Target sequence, a YCII-related domain-containing protein from Actinomycetes (possibly one domain of it): MPQYAFLIYEKEIPVEDIPPEVMEANLAAPEKIEAMGARIVSEYPMQPGSTATTLQKGGAITDGPFIEGKETVAGVFVVECRDLDQAIAIGKLLPIMDGGIEIRPLHEM

Starting sequence, an 82-residue minibinder: LRNLAGLGPLSSAEIREAVRELIDAFYAAKREGALGDPDVAADLRRFATQIKEQARRNPDFRLAFQPFHQLFDRIDRGPRPQ

Here is the predicted structure of the unmutated complex.
Amino acid sequence: MPQYAFLIYEKEIPVEDIPPEVMEANLAAPEKIEAMGARIVSEYPMQPGSTATTLQKGGAITDGPFIEGKETVAGVFVVECRDLDQAIAIGKLLPIMDGGIEIRPLHEM
Amino acid sequence: LRNLAGLGPLSSAEIREAVRELIDAFYAAKREGALGDPDVAADLRRFATQIKEQARRNPDFRLAFQPFHQLFDRIDRGPRPQ
Repeated sequence: MPQYAFLIYEKEIPVEDIPPEVMEANLAAPEKIEAMGARIVSEYPMQPGSTATTLQKGGAITDGPFIEGKETVAGVFVVECRDLDQAIAIGKLLPIMDGGIEIRPLHEM
Repeated sequence: LRNLAGLGPLSSAEIREAVRELIDAFYAAKREGALGDPDVAADLRRFATQIKEQARRNPDFRLAFQPFHQLFDRIDRGPRPQ
């Protein structure tokens, strides 16, 4: 089965301000993904964008993410599923606060 | 919050329920203004630690998404000094 990367972009907010419904949906998602016949291959939750270091063309080193903005990559996970339609259904299990989920197929290797 | 110490490995469903209990307790404490109470913070930290131990022992359980790591990190910090 093909594999899809899910790039999670979110505006960084204190965990106290994350609605508990968002936590609940994220808690339920792995079981629902498995029930669809998909498999979570890997997951990489990330520390805040303020911890990022960027290497620029020409050798400059800057603090922060490469693309500066309100939303930063909060995590990446990879799912093995049937097709893009299933990948989209999987993505819809995760609430989007102030950001988005970018779904991108992986090269087969 | 219950005590998970000394239990055998929990199922994924049991760990998920424990995480739900942690979430509920955290946000209840937030609503009551009790997150700064050292006894509340210690109880949350103890339970979170026990959940992480159970998750480590269960390779089928996924506690992978970013909001949970924020939650666990916040609980590990505990009350802020004044």

The site centers on a helical stretch of the target, where hydrophobic V15, M23 and L27 lie among acidic E16, E24 and E31, and extends onto strands bearing E43, P45 and F77. The binder meets it with helix 1, helix 3 and the loop leading into helix 3. Nothing here has been measured in an assay: structures and binding effects alike are a model's predictions. Each candidate is made from, and compared with, the baseline, meaning the best design so far.

What happens with L71K, in the binder's helix 3?

The candidate ranks worse, and the starting design remains the baseline. L71 rests against the target's V15 and M23, whereas the lysine version cannot be placed on the target with confidence. A charged side chain probably suits this hydrophobic patch poorly.

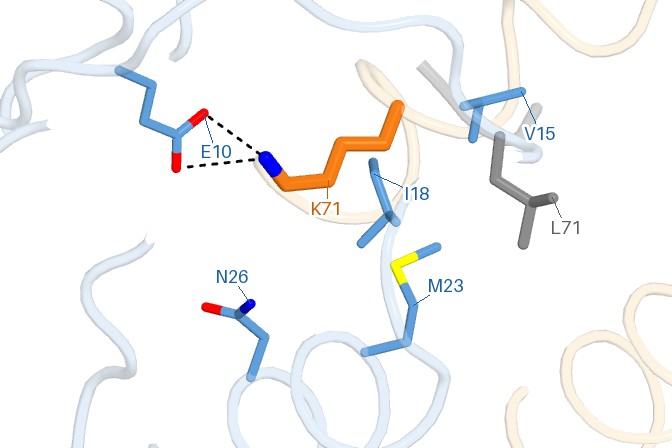
L71K, with the old side chain in gray, the new one in orange and target residues, including V15 and M23, in blue. These views use one predicted model apiece and draw its polar contacts as dashes; the text counts only contacts that most of the models share.

How does the design fare with R62E in the loop and Q66F in helix 3?

It ranks about the same, so neither change is kept. Binder position 62 trades a salt bridge with the target's E43 for a like charge beside it, while F66 reaches beyond the target's A74 to I8 and E10. Elsewhere, the losses include the salt bridge from binder R20 to target E24. Gains and losses may cancel, or each may matter little.

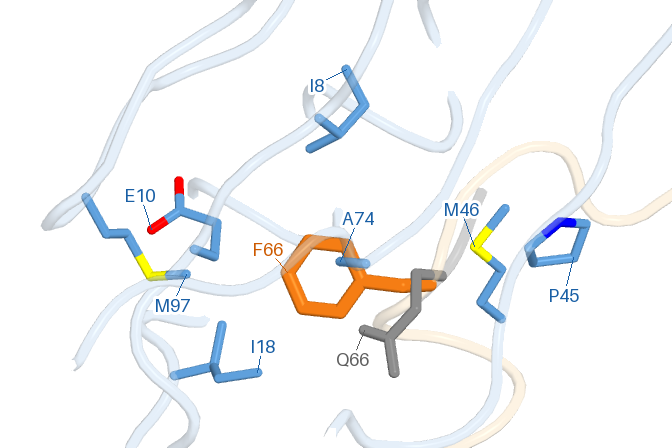
Q66F, shown with target residues including I8, E10 and A74.

What do A64P in the loop and R74K in helix 3 do together?

They give a better predicted binder, which becomes the baseline. Binder position 64 shifts its contact from the target's E43 to P30, and K74 preserves the salt bridge to the target's E16. In helix 1, Y27 gains contact with target I18, and K30 pairs with target D17. Proline may steady the loop, but neither change is tested alone.

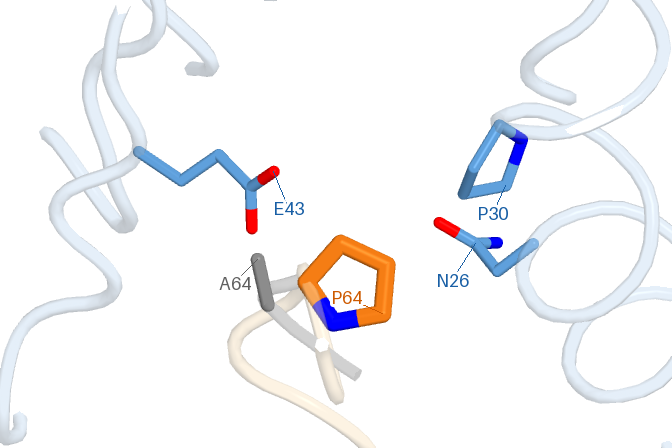
A64P beside the target's N26, P30 and E43.

What about P64R in the loop with Q70E in helix 3?

The predicted effect is neutral, and the baseline stands. R64 forms a salt bridge with the target's E43, but the binder's R62 loses its own, so one arginine may simply stand in for the other. E70 still touches the target's V15, without glutamine's hydrogen bond to the backbone of target I13.

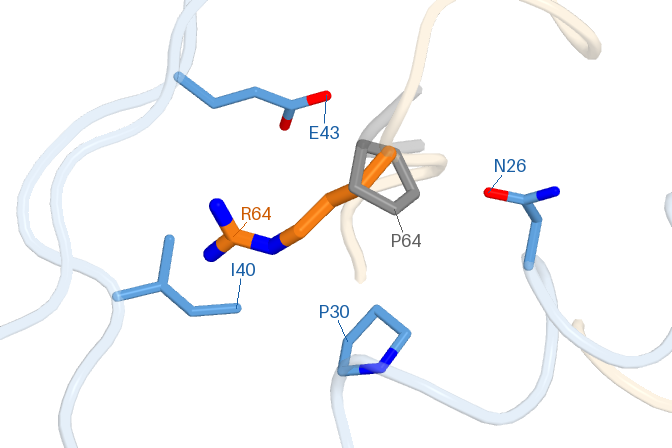
P64R with the target's P30, I40 and E43.

How does helix 1 respond to V19A and F26I?

This candidate ranks far worse and is dropped. In the baseline, V19 lies against the target's L27 and F26 against its E16. With both side chains smaller, no reliable bound arrangement emerges. Lost packing along the helix is a plausible cause, though the two changes cannot be separated.

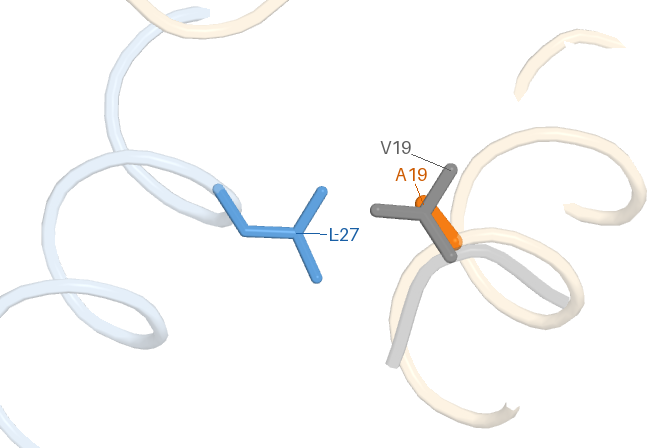
V19A next to the target's L27.

What follows from K30H in helix 1 and A34K in the loop after it?

The pair is computed to be favorable, and both changes enter the baseline. H30 stays against the target's E16 but gives up lysine's salt bridge to target D17, while the binder's F26 picks up target V15. Position 34 makes no lasting contact with the target before or after. These contacts do not clearly explain the gain.

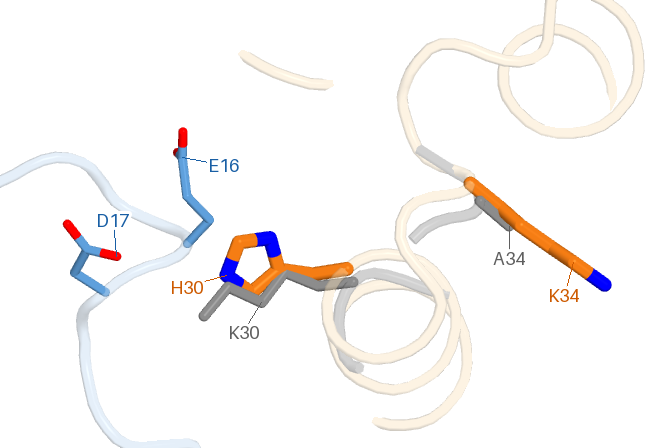
K30H and A34K, with the target's E16 and D17.

And if H30K in helix 1 is combined with K74F in helix 3?

The result is a far poorer predicted binder, and the baseline holds. K30 touches the target's E16 as histidine does, but F74 loses the salt bridge to that glutamate and contacts only target V15. The binder's Y27 also loses its hydrogen bond to the V15 backbone. Since earlier baselines carry K30, suspicion falls on the missing charge at 74, although both changes may contribute.

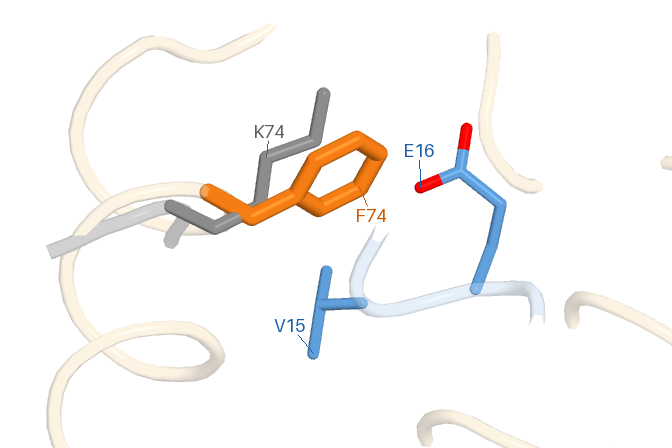
K74F alongside the target's V15 and E16.

What does the loop change F65D do by itself?

It leaves the ranking about where it is and is not adopted. The phenylalanine ring sits among the target's N26, P30, F77 and L94. Aspartate instead touches target P45 and uses its backbone to hydrogen-bond with target E43, despite their like charges. The contacts do not show why giving up so much hydrophobic packing costs so little.

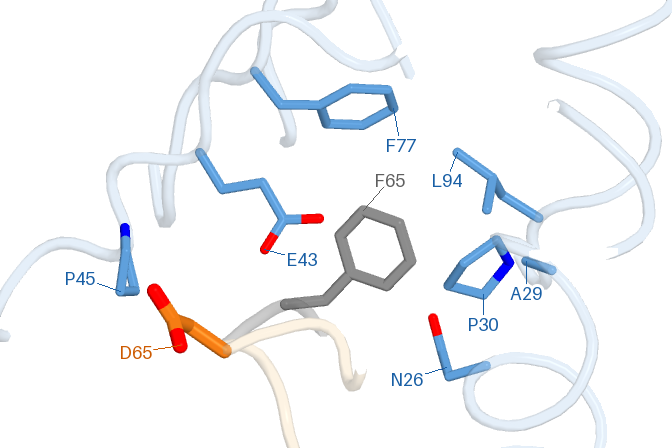
F65D among target residues including N26, E43, P45, F77 and L94.

Where does Q70M, in helix 3, place the design?

It comes out roughly level with the baseline, which keeps Q70. Methionine maintains contact with the target's V15 but cannot donate glutamine's hydrogen bond to the backbone of target I13. That bond appears to be dispensable.

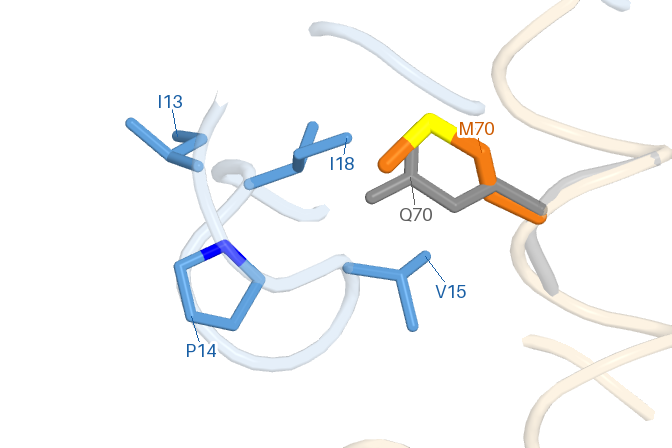
Q70M near the target's I13, P14 and V15.

What is the effect of R62N in the loop?

The change is computed to be neutral and is set aside. Arginine forms a salt bridge with the target's E43 and a hydrogen bond to the backbone of its I40. The shorter, uncharged asparagine offers only a hydrogen bond to E43, which suggests that a charge pair is not needed here.

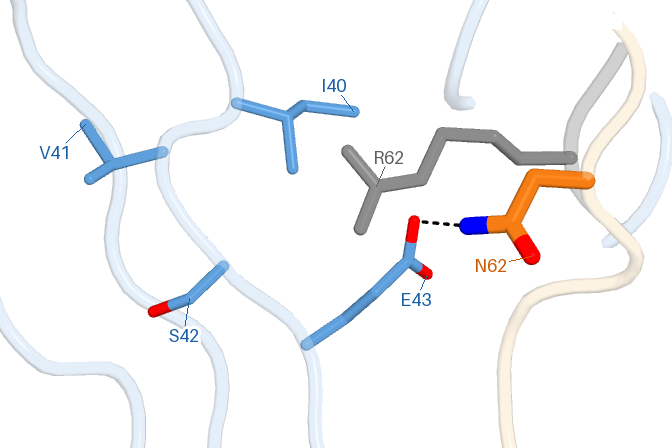
R62N with target residues I40 through E43.

And R62K, at the same position?

The ranking again hardly moves, so R62 stays. Lysine retains the positive charge, yet it merely grazes the target's P30 and I40 and makes no salt bridge to its E43. Arginine's more extensive contacts seem to add little.

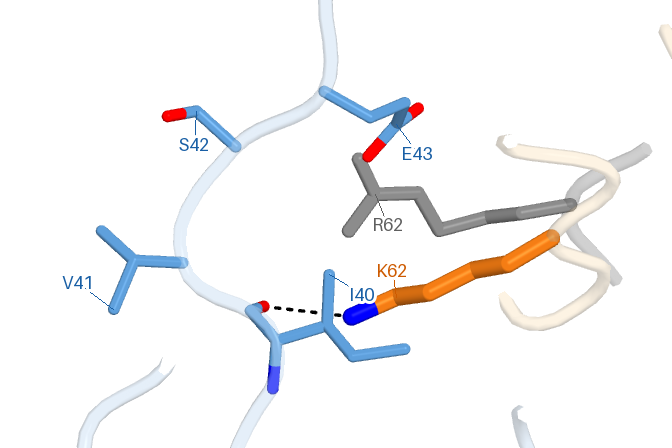
R62K beside the target's I40, V41, S42 and E43.

What comes of F68L, in helix 3?

The candidate is a far better predicted binder and becomes the baseline. Leucine touches the same target residues as phenylalanine: M23, N26 and L27. Around it, binder P67 gains target N26 and binder Y27 regains target I18, while binder L71 leaves M23 and binder R62 loses its salt bridge and hydrogen bond. The smaller, branched side chain may fit the target helix more comfortably than a flat ring, letting the binder settle against it.

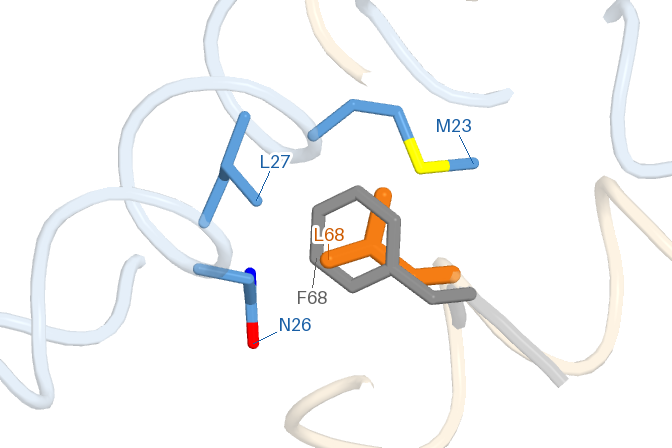
F68L against the target's M23, N26 and L27.

How does the loop take R62V?

There is no appreciable predicted effect, and the change is not retained. In this baseline arginine only brushes the target's E43, and valine does the same. With basic, polar and hydrophobic side chains all ranking alike, binder position 62 looks permissive.

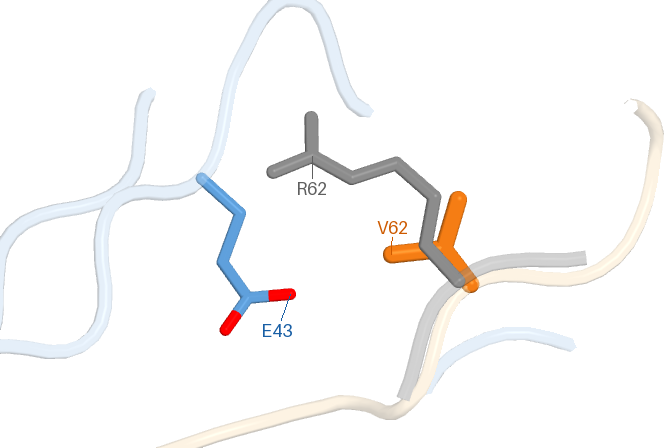
R62V near the target's E43.

What does Q70F do in helix 3?

It ranks on a par with the baseline, which is unchanged. The ring keeps the target's V15 and reaches its Q47 and P48, but the hydrogen bond to target I13 is gone. The binder's F26 and L71 both lose touch with V15, so the new packing may just offset what is lost.

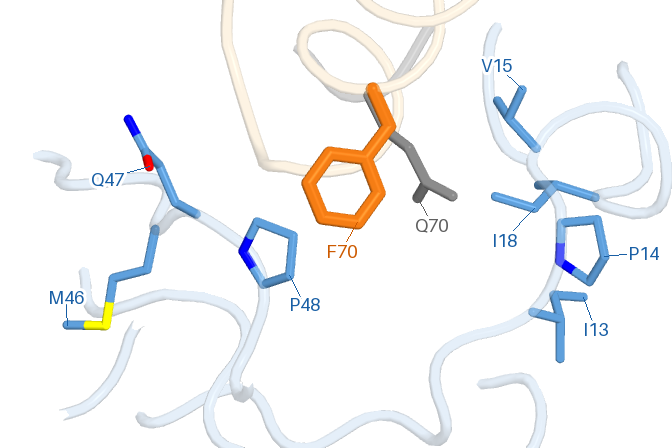
Q70F with target residues including I13, V15, Q47 and P48.

What happens when helix 1 carries I23V and F26V?

The predicted effect is negative, and both changes are discarded. V23 still reaches the target's M23, but V26 has no stable contact where phenylalanine covers the target's V15 and E16. The binder's H30 also loses a hydrogen bond to the E16 backbone. Like the F26I candidate, this hints that position 26 needs bulk, though each includes a second change.

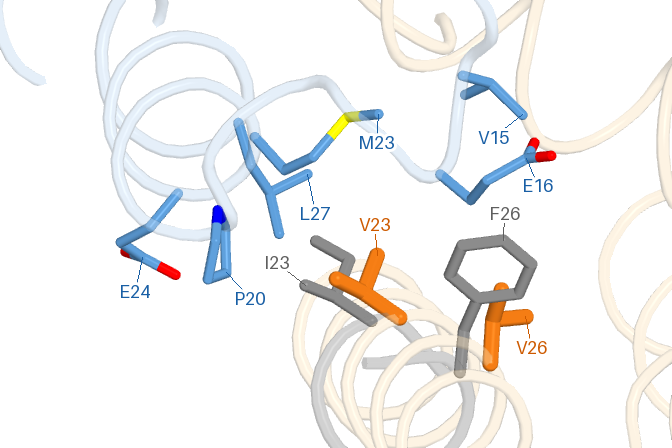
I23V and F26V, with target residues including V15, E16 and M23.

How do Y27F in helix 1 and F65Q in the loop compare with the baseline?

Together they rank far worse and are not carried forward. F27 retains tyrosine's packing, but without the hydroxyl it loses the hydrogen bonds to the backbone of the target's V15 and I18. Q65 touches only target N26, leaving target F77 and L94 behind. The earlier tolerance of F65D points toward the hydroxyl as the cause, but that result comes from a different baseline.

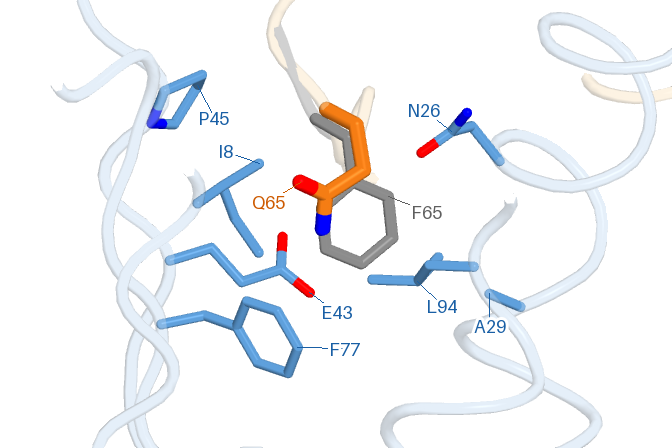
F65Q amid target residues including N26, E43, F77 and L94.

What about R20H in helix 1 with F65L in the loop?

This combination is computed to be strongly unfavorable, so the baseline stays. H20 still lies against the target's E24 and L27, but a hydrogen bond replaces the salt bridge to E24. L65 keeps the target's N26, F77 and L94 while losing its P30 and E43. The lost charge pair may be responsible, although a cost at position 65 cannot be excluded.

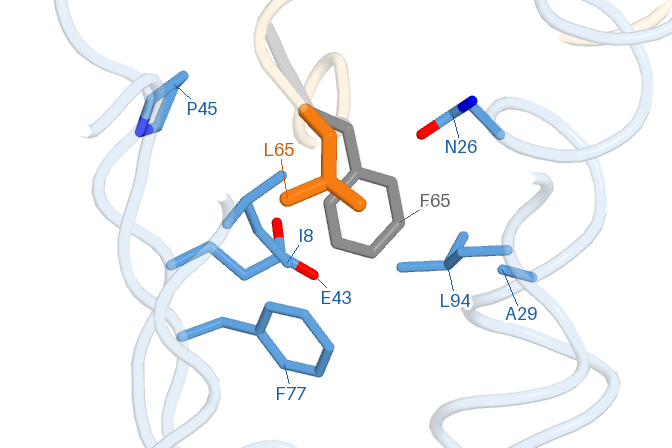
F65L with the target's N26, E43, F77 and L94, among others.

What results from R16E in helix 1 and L68R in helix 3?

The candidate is a much poorer predicted binder, and neither change is kept. Binder position 16 goes from a salt bridge with the target's E31 to a like charge close by. R68 touches the target's L27 but loses its M23 and N26. Repulsion at one position and a charge on a largely hydrophobic surface at the other could both contribute.

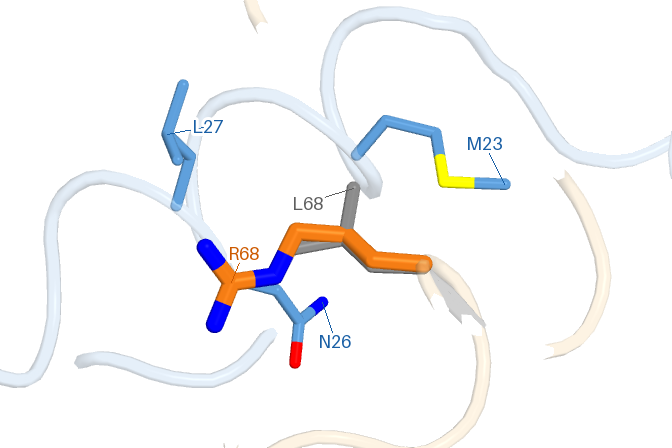
L68R beside the target's M23, N26 and L27.

Which design ranks best overall?

It carries K30H, A34K, A64P, F68L and R74K. It ranks far better than the start, and its interface is predicted with confidence.

Final sequence: LRNLAGLGPLSSAEIREAVRELIDAFYAAHREGKLGDPDVAADLRRFATQIKEQARRNPDFRLPFQPLHQLFDKIDRGPRPQ

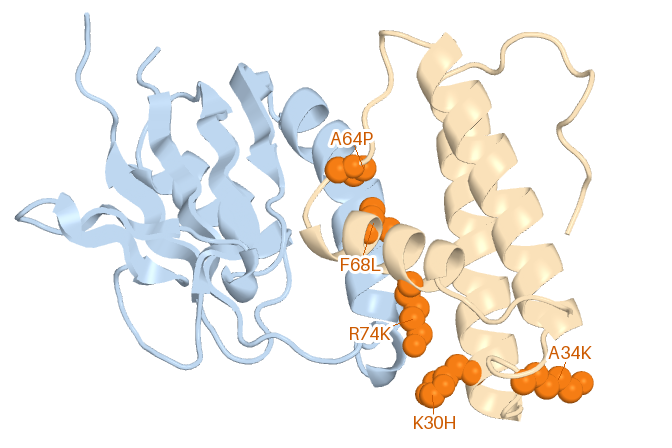
The final complex, with the target in pale blue, the binder in pale orange and the side chains that differ from the start as orange spheres.

So what does this target want from a binder?

The predictions favor well-fitted hydrophobic side chains over the target's V15, M23 and L27. The clearest evidence is for leucine at binder position 68, where it far outranks phenylalanine, and at 71, where it outranks lysine. Paired changes suggest keeping the bulk of the binder's V19, I23 and F26, along with Y27, whose hydroxyl bonds to the target's backbone.

Around this core, the predictions favor positive charges facing the target's glutamates: binder R16 with target E31, binder R20 with target E24, and binder K74 with target E16. That evidence also comes from paired changes, as does the support for the binder's H30, K34 and P64.

Binder positions 62 and 70 tolerate varied side chains without gain, and F65, despite its broad contacts, has no demonstrated benefit in isolation. What the predictions advise against is placing charge in the hydrophobic core, shrinking the packing residues of helix 1, or removing the tyrosine hydroxyl or the flanking salt bridges.